Swapping residues in a nanobody against the indra ZAD domain

The target is the ZAD domain of the Drosophila melanogaster zinc finger protein indra.

Target sequence: VRCDHCGTSQGSKSVFSGQKVFLGRKITDVLETITHRSIPSSLPIKICFVCTSTFMSSAALIEKVRETVDRVQEQ

Starting nanobody, numbered sequentially along the chain: EVQLVESGGGVVQPGRSLRLSCAASGFTISDDFMHWVRQAPGKGLEWIGNIDKEGDTNYNPSLKSLVTISRDDSTNTLYLQMNSLRAEDTAIYYCARFDSDDDEPDYWGKGTLVTVSS

Modelled complex:
Amino acid sequence: VRCDHCGTSQGSKSVFSGQKVFLGRKITDVLETITHRSIPSSLPIKICFVCTSTFMSSAALIEKVRETVDRVQEQ
Amino acid sequence: EVQLVESGGGVVQPGRSLRLSCAASGFTISDDFMHWVRQAPGKGLEWIGNIDKEGDTNYNPSLKSLVTISRDDSTNTLYLQMNSLRAEDTAIYYCARFDSDDDEPDYWGKGTLVTVSS
């Protein structure tokens, strides 16, 4: 199975479907944060560990930046 | 019973290196994907990387140049080598075995604390 994002064909590596939870986060929720799009939970996406960790880091940064903007706006 | 015991944590100065160990018992470490995960104070869990049955490693791209995962099958021990440590590397470090069916950890160590402080 290939990763839908990076194309790696390392078939012995775990890949996540969008329905999976990784380290407390559902993968489609992470994708919604990054893309600012509604992502169906049934999306047949497969993502390797490396790409998943990148997506989670990106989502965390986006959330942190949003909090910063919100805080400045509330001043 | 399955046990994972991390060690090697402590207080280190920025820029230094540290090697963490994870002693496994109750299973053969080379039969599974083994992972390192960390949690900084007040933050969520962050995946560091893994090592598969063949010894191939995968790393979180943000950490790839700073960390190396290895294992010693004769002592059933997993290692995390960390270089050029920074204050943001302060965290509790865990080794974990993931259940291949669920892609979630089914066994965790108790963690070892690494504090990077001048």

Every structure and every effect on binding here is computed rather than measured, resting on a prediction model's judgment of the interface.

1. The first mutant carries His35→Ile in the binder's CDR1. The starting design has no reliable placement on the target, so His35 has no contacts to describe. Predicted affinity falls, and the starting design remains the parent. The mutant cannot be placed reliably either, which leaves the loss unexplained.

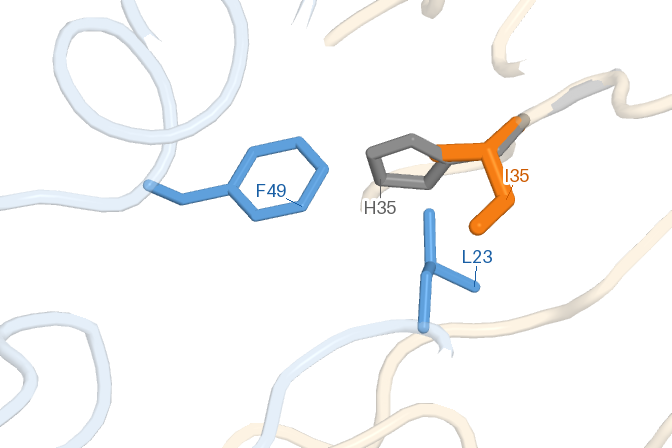
His35→Ile near target Leu23 and Phe49, with the old binder laid onto the new pose, the old side chain gray, the new one orange and target residues blue. In every panel, a dashed line is a polar contact in that particular model; the text goes by what most predictions agree on, which may be fewer bonds.

2. Asp103→Met changes a CDR3 residue that likewise has no defined contacts. Predicted affinity rises slightly, making this mutant the parent. The binder now settles on the target, with Met103 against target Phe16, Phe22 and Phe49. A flexible, nonpolar chain plausibly suits these rings better than a short, charged one.

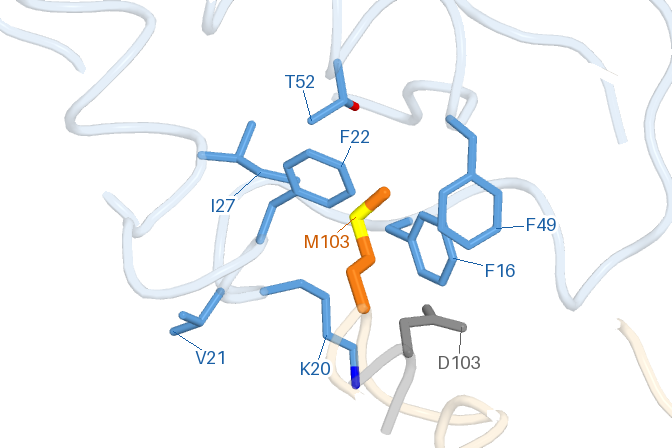
Asp103→Met among target residues including Phe16, Phe22 and Phe49.

3. Met103→Ile replaces the methionine lying against those target phenylalanines. Another slight rise in predicted affinity follows, and the swap is carried forward. Ile103 keeps the aromatic contacts and adds target Lys20 and Val21, so its stiffer, branched shape may fit the site a little more closely.

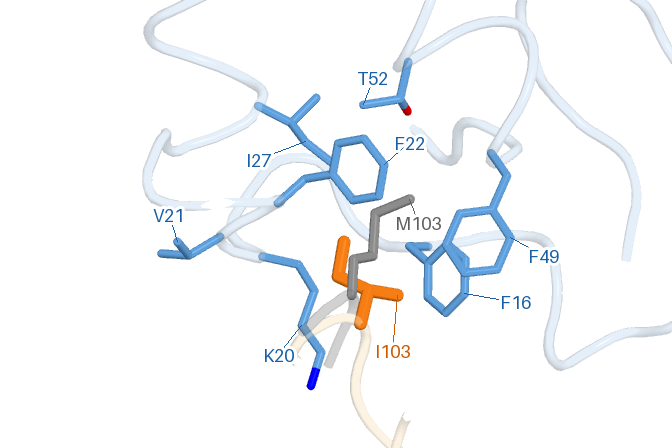
Met103→Ile with target Phe16, Lys20, Val21, Phe22 and Phe49.

4. Ser100→Asp alters a CDR3 serine that rests on target Lys13. Predicted affinity holds about level, and the parent stays. Asp100 forms a salt bridge with that lysine, as does binder Asp32, but binder Ile103 loses target Phe49. The new charge pairing may be offset by the lost packing.

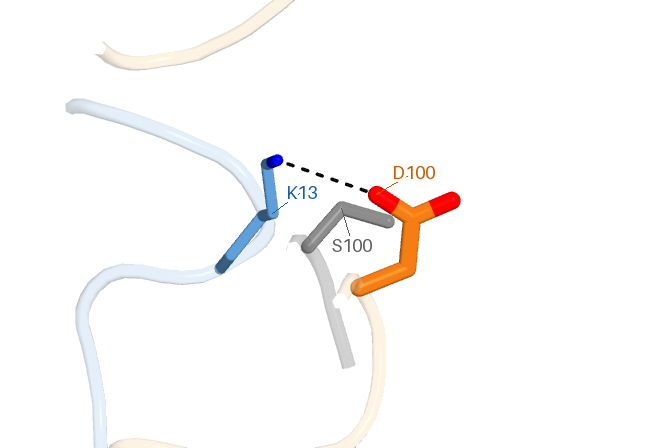
Ser100→Asp beside target Lys13.

5. Ile103→Leu puts an isomer in place of the residue touching target Phe16, Lys20, Val21, Phe22 and Phe49. Predicted affinity falls sharply, so Ile103 stays. The mutant has no dependable binding position. Leucine is similarly nonpolar but branches farther from the backbone, suggesting that shape matters here more than greasiness alone.

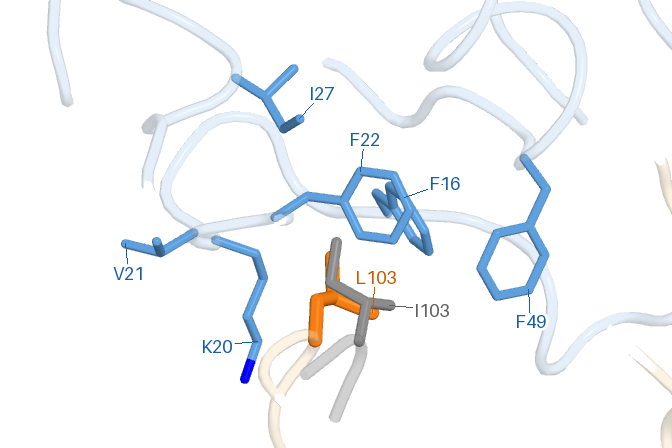
Ile103→Leu with target Phe16, Lys20, Val21, Phe22 and Phe49.

6. His35→Tyr changes the CDR1 histidine, which in this parent leans on target Phe49. The result is a large fall in predicted affinity, and the swap is dropped. The model can no longer place the binder with confidence. The longer tyrosine may crowd a space that histidine fits.

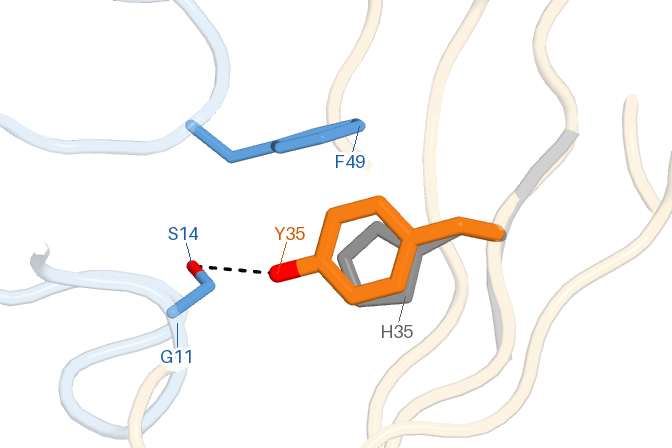
His35→Tyr near target Gly11, Ser14 and Phe49, with the old binder laid onto the new pose.

7. Ser100→Tyr puts an aromatic ring where serine meets target Lys13. Predicted affinity falls, leaving the parent unchanged. The binder's placement becomes uncertain, so no new contacts can be assigned. Since aspartate is tolerated here, tyrosine's bulk is a likely cause.

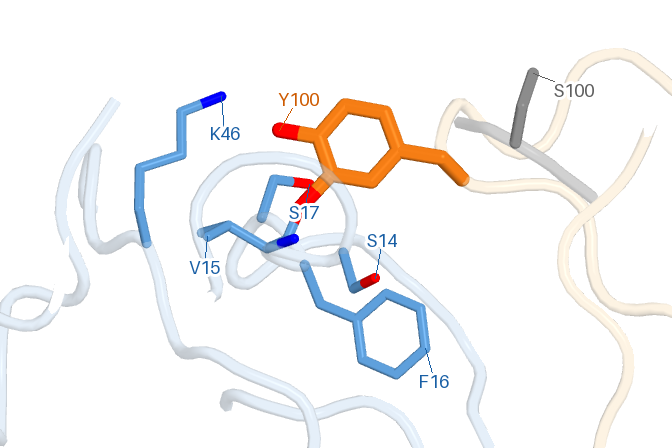
Ser100→Tyr near target Ser14, Val15, Phe16, Ser17 and Lys46, with the old binder laid onto the new pose.

8. His35→Trp exchanges the histidine against target Phe49 for a double ring. Predicted affinity falls steeply, and the parent keeps His35. No trustworthy arrangement of the complex emerges. With isoleucine, tyrosine and tryptophan all disfavored, this position may need histidine's combination of compact size and polarity.

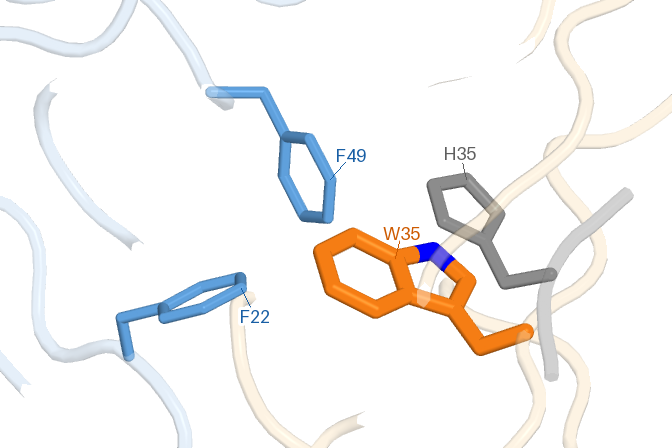
His35→Trp beside target Phe22 and Phe49.

9. Phe98→Tyr adds a hydroxyl to a CDR3 ring that contacts target Phe49. There is little change in predicted affinity, and the swap is not kept. Tyr98 lies against target Phe22 instead. Binder Asp52 and Glu54 gain salt bridges to target Lys13, while binder Ile103 loses target Phe16, Lys20 and Phe22. These gains and losses may roughly cancel.

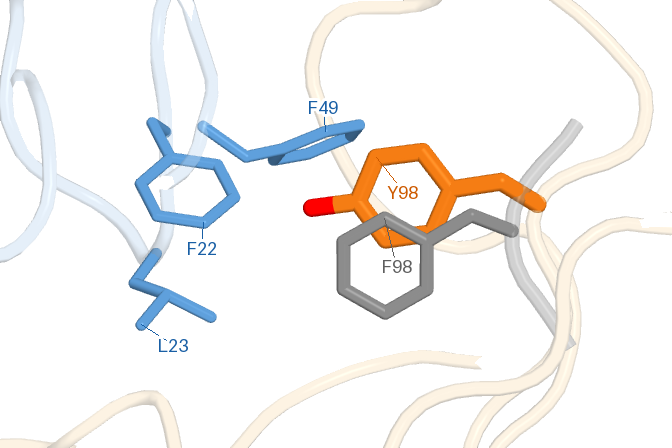
Phe98→Tyr with target Phe22, Leu23 and Phe49.

10. This mutant combines Asp56→Asn in CDR2 with Ile103→Glu and Pro105→Phe in CDR3. Asp56 and Pro105 make no lasting contact, whereas Ile103 touches target Phe16, Lys20, Val21, Phe22 and Phe49. Predicted affinity rises, and all three swaps pass into the new parent. Asn56 still has no steady partner, and Glu103 retains only target Lys20. Phe105 covers target Phe22 and Leu23, and binder Trp108 also reaches that leucine. The new nonpolar packing may outweigh what position 103 gives up, but no single swap can be credited.

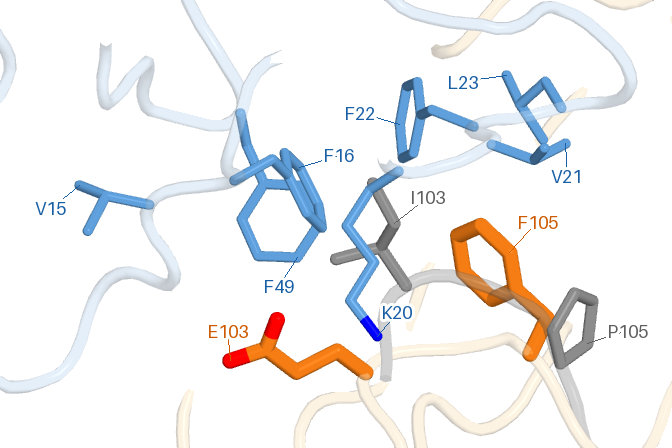
Ile103→Glu and Pro105→Phe with target residues including Phe16, Lys20, Phe22 and Leu23.

11. Asn58→Asp in CDR2 comes together with Phe98→Tyr and Phe105→Trp. In the parent, Asn58 grazes target Val50, Phe98 meets target Phe16 and Phe49, and Phe105 covers target Phe22 and Leu23. Predicted affinity falls, and none of the swaps is kept. Asp58 sits more firmly on Val50 and Trp105 keeps the same partners, but Tyr98 lacks the Phe16 contact and binder Glu103 leaves target Lys20. The lost packing may cost more than new hydrogen bonds to target Ser12 and Lys13 return, though the swaps' effects cannot be separated.

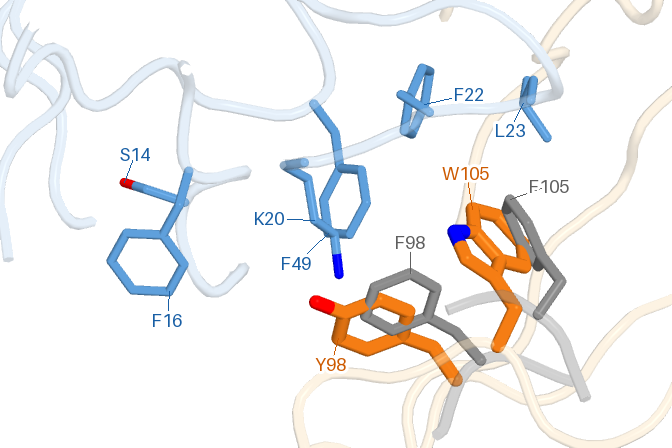
Phe105→Trp and Phe98→Tyr with target Phe16, Lys20, Phe22, Leu23 and Phe49.

12. Phe33→Trp enlarges a CDR1 ring that rests on target Ser12. Predicted affinity is essentially unchanged, so Phe33 stays. Trp33 spreads across target Gly11, Ser12, Lys13 and Phe49, and binder Asn58 gains a hydrogen bond to the backbone of that glycine. Much of this surface is polar, and covering it may bring little net benefit.

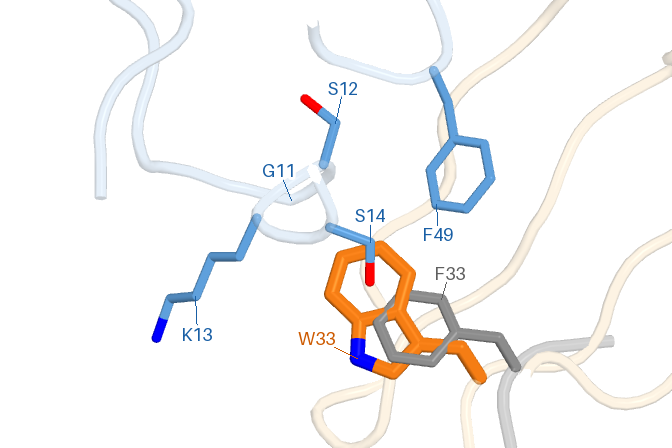
Phe33→Trp with target Gly11, Ser12, Lys13, Ser14 and Phe49.

13. Phe98→Trp enlarges the CDR3 ring that meets target Phe16 and Phe49. This brings a rise in predicted affinity, and the mutant becomes the parent. Trp98 holds both contacts and adds target Phe22. Its broad indole probably spans the aromatic cluster more fully than phenylalanine or tyrosine can.

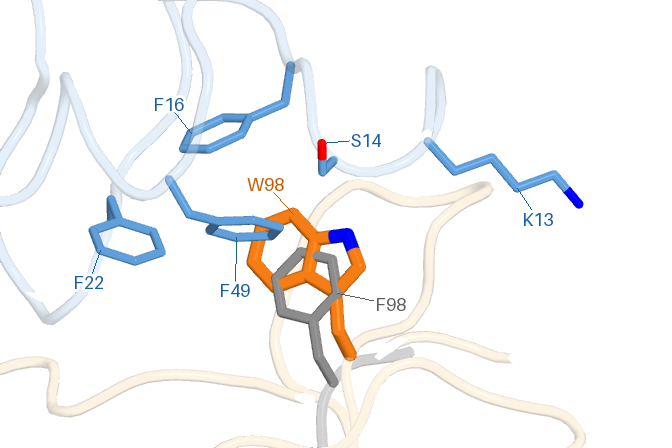
Phe98→Trp with target residues including Phe16, Phe22 and Phe49.

14. Trp98→Ile puts a branched aliphatic chain where the indole touches target Phe16, Phe22 and Phe49. Predicted affinity falls a long way, and Trp98 is retained. Ile98 reaches only Phe22, and the binder shifts on the target. Binder Asp99 gains a salt bridge to target Lys13, but binder Glu103 loses target Phe16 and a hydrogen bond to the backbone of target Ser17. A wide, flat ring at position 98 seems to anchor the surrounding loop.

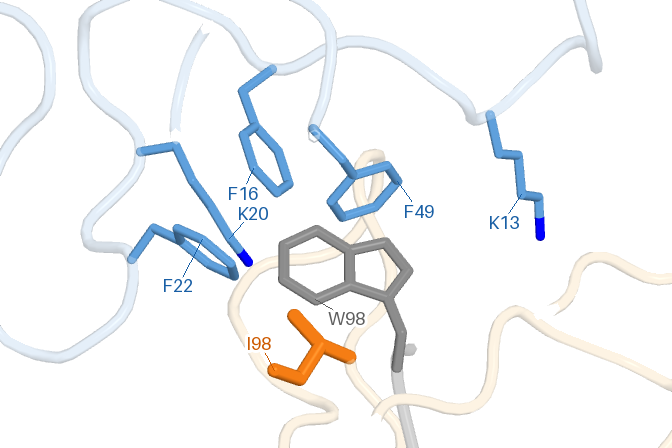
Trp98→Ile with target Lys13, Phe16, Lys20, Phe22 and Phe49.

15. Lys53→Asp in CDR2 accompanies Trp98→Leu and Glu103→Asp. Lys53 sits near the like charge of target Lys13, and Trp98 spans the target's phenylalanine cluster. Glu103 touches target Phe16 and Lys20 and hydrogen-bonds to the Ser17 backbone. Predicted affinity falls, so the parent stands. Asp53 has no stable contact, Leu98 only brushes Phe22 and Phe49, and Asp103 scarcely reaches Lys20. Binder Phe105 also loses target Phe22 and Leu23. Looser CDR3 packing probably outweighs the relieved repulsion and new hydrogen bonds elsewhere, although each swap's share is unknown.

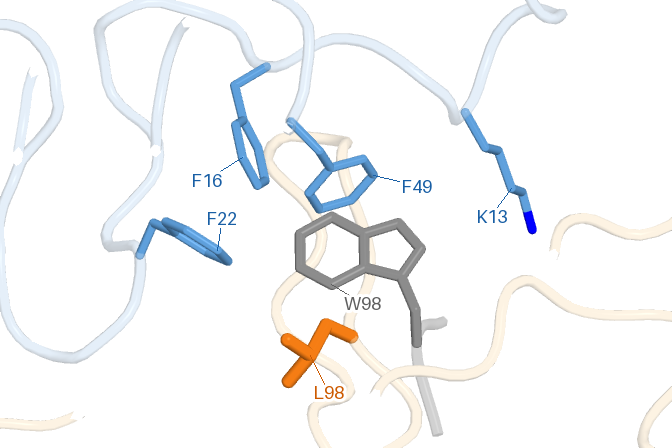
Trp98→Leu with target Lys13, Phe16, Phe22 and Phe49.

The best design overall is mutant 13, which differs from the start by Asp56→Asn, Phe98→Trp, Asp103→Glu and Pro105→Phe. Its predicted affinity is far above the starting design's, and its interface is modelled with moderate confidence.

Final sequence: EVQLVESGGGVVQPGRSLRLSCAASGFTISDDFMHWVRQAPGKGLEWIGNIDKEGNTNYNPSLKSLVTISRDDSTNTLYLQMNSLRAEDTAIYYCARWDSDDEEFDYWGKGTLVTVSS

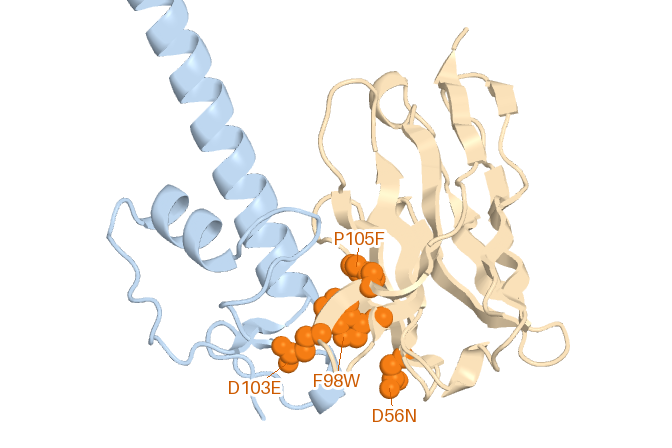
The whole final complex, with the target pale blue, the binder pale orange and the side chains that differ from the start as orange spheres.

The predictions favor a binder that covers the target's nonpolar patch of Phe16, Phe22, Leu23 and Phe49. The clearest preference is for a broad aromatic ring, tryptophan, at binder position 98. Phenylalanine at 105 extends the coverage to target Leu23, while glutamate at 103 reaches target Lys20 and the Ser17 backbone, though these two are favored only as part of a combination. Binder position 35 does best with histidine, and position 100 with a small residue such as serine or aspartate. The binder's unchanged framework adds support, with Val37, Leu45 and Trp108 around target Leu23, and Trp47 against target Phe22, Phe49, Val50 and Ser53.

The predictions disfavor aliphatic residues at 98, leucine at 103, tyrosine at 100, and isoleucine or larger rings at 35. Extra salt bridges to target Lys13 bring no net predicted gain in mutants that also give up packing on the aromatic patch.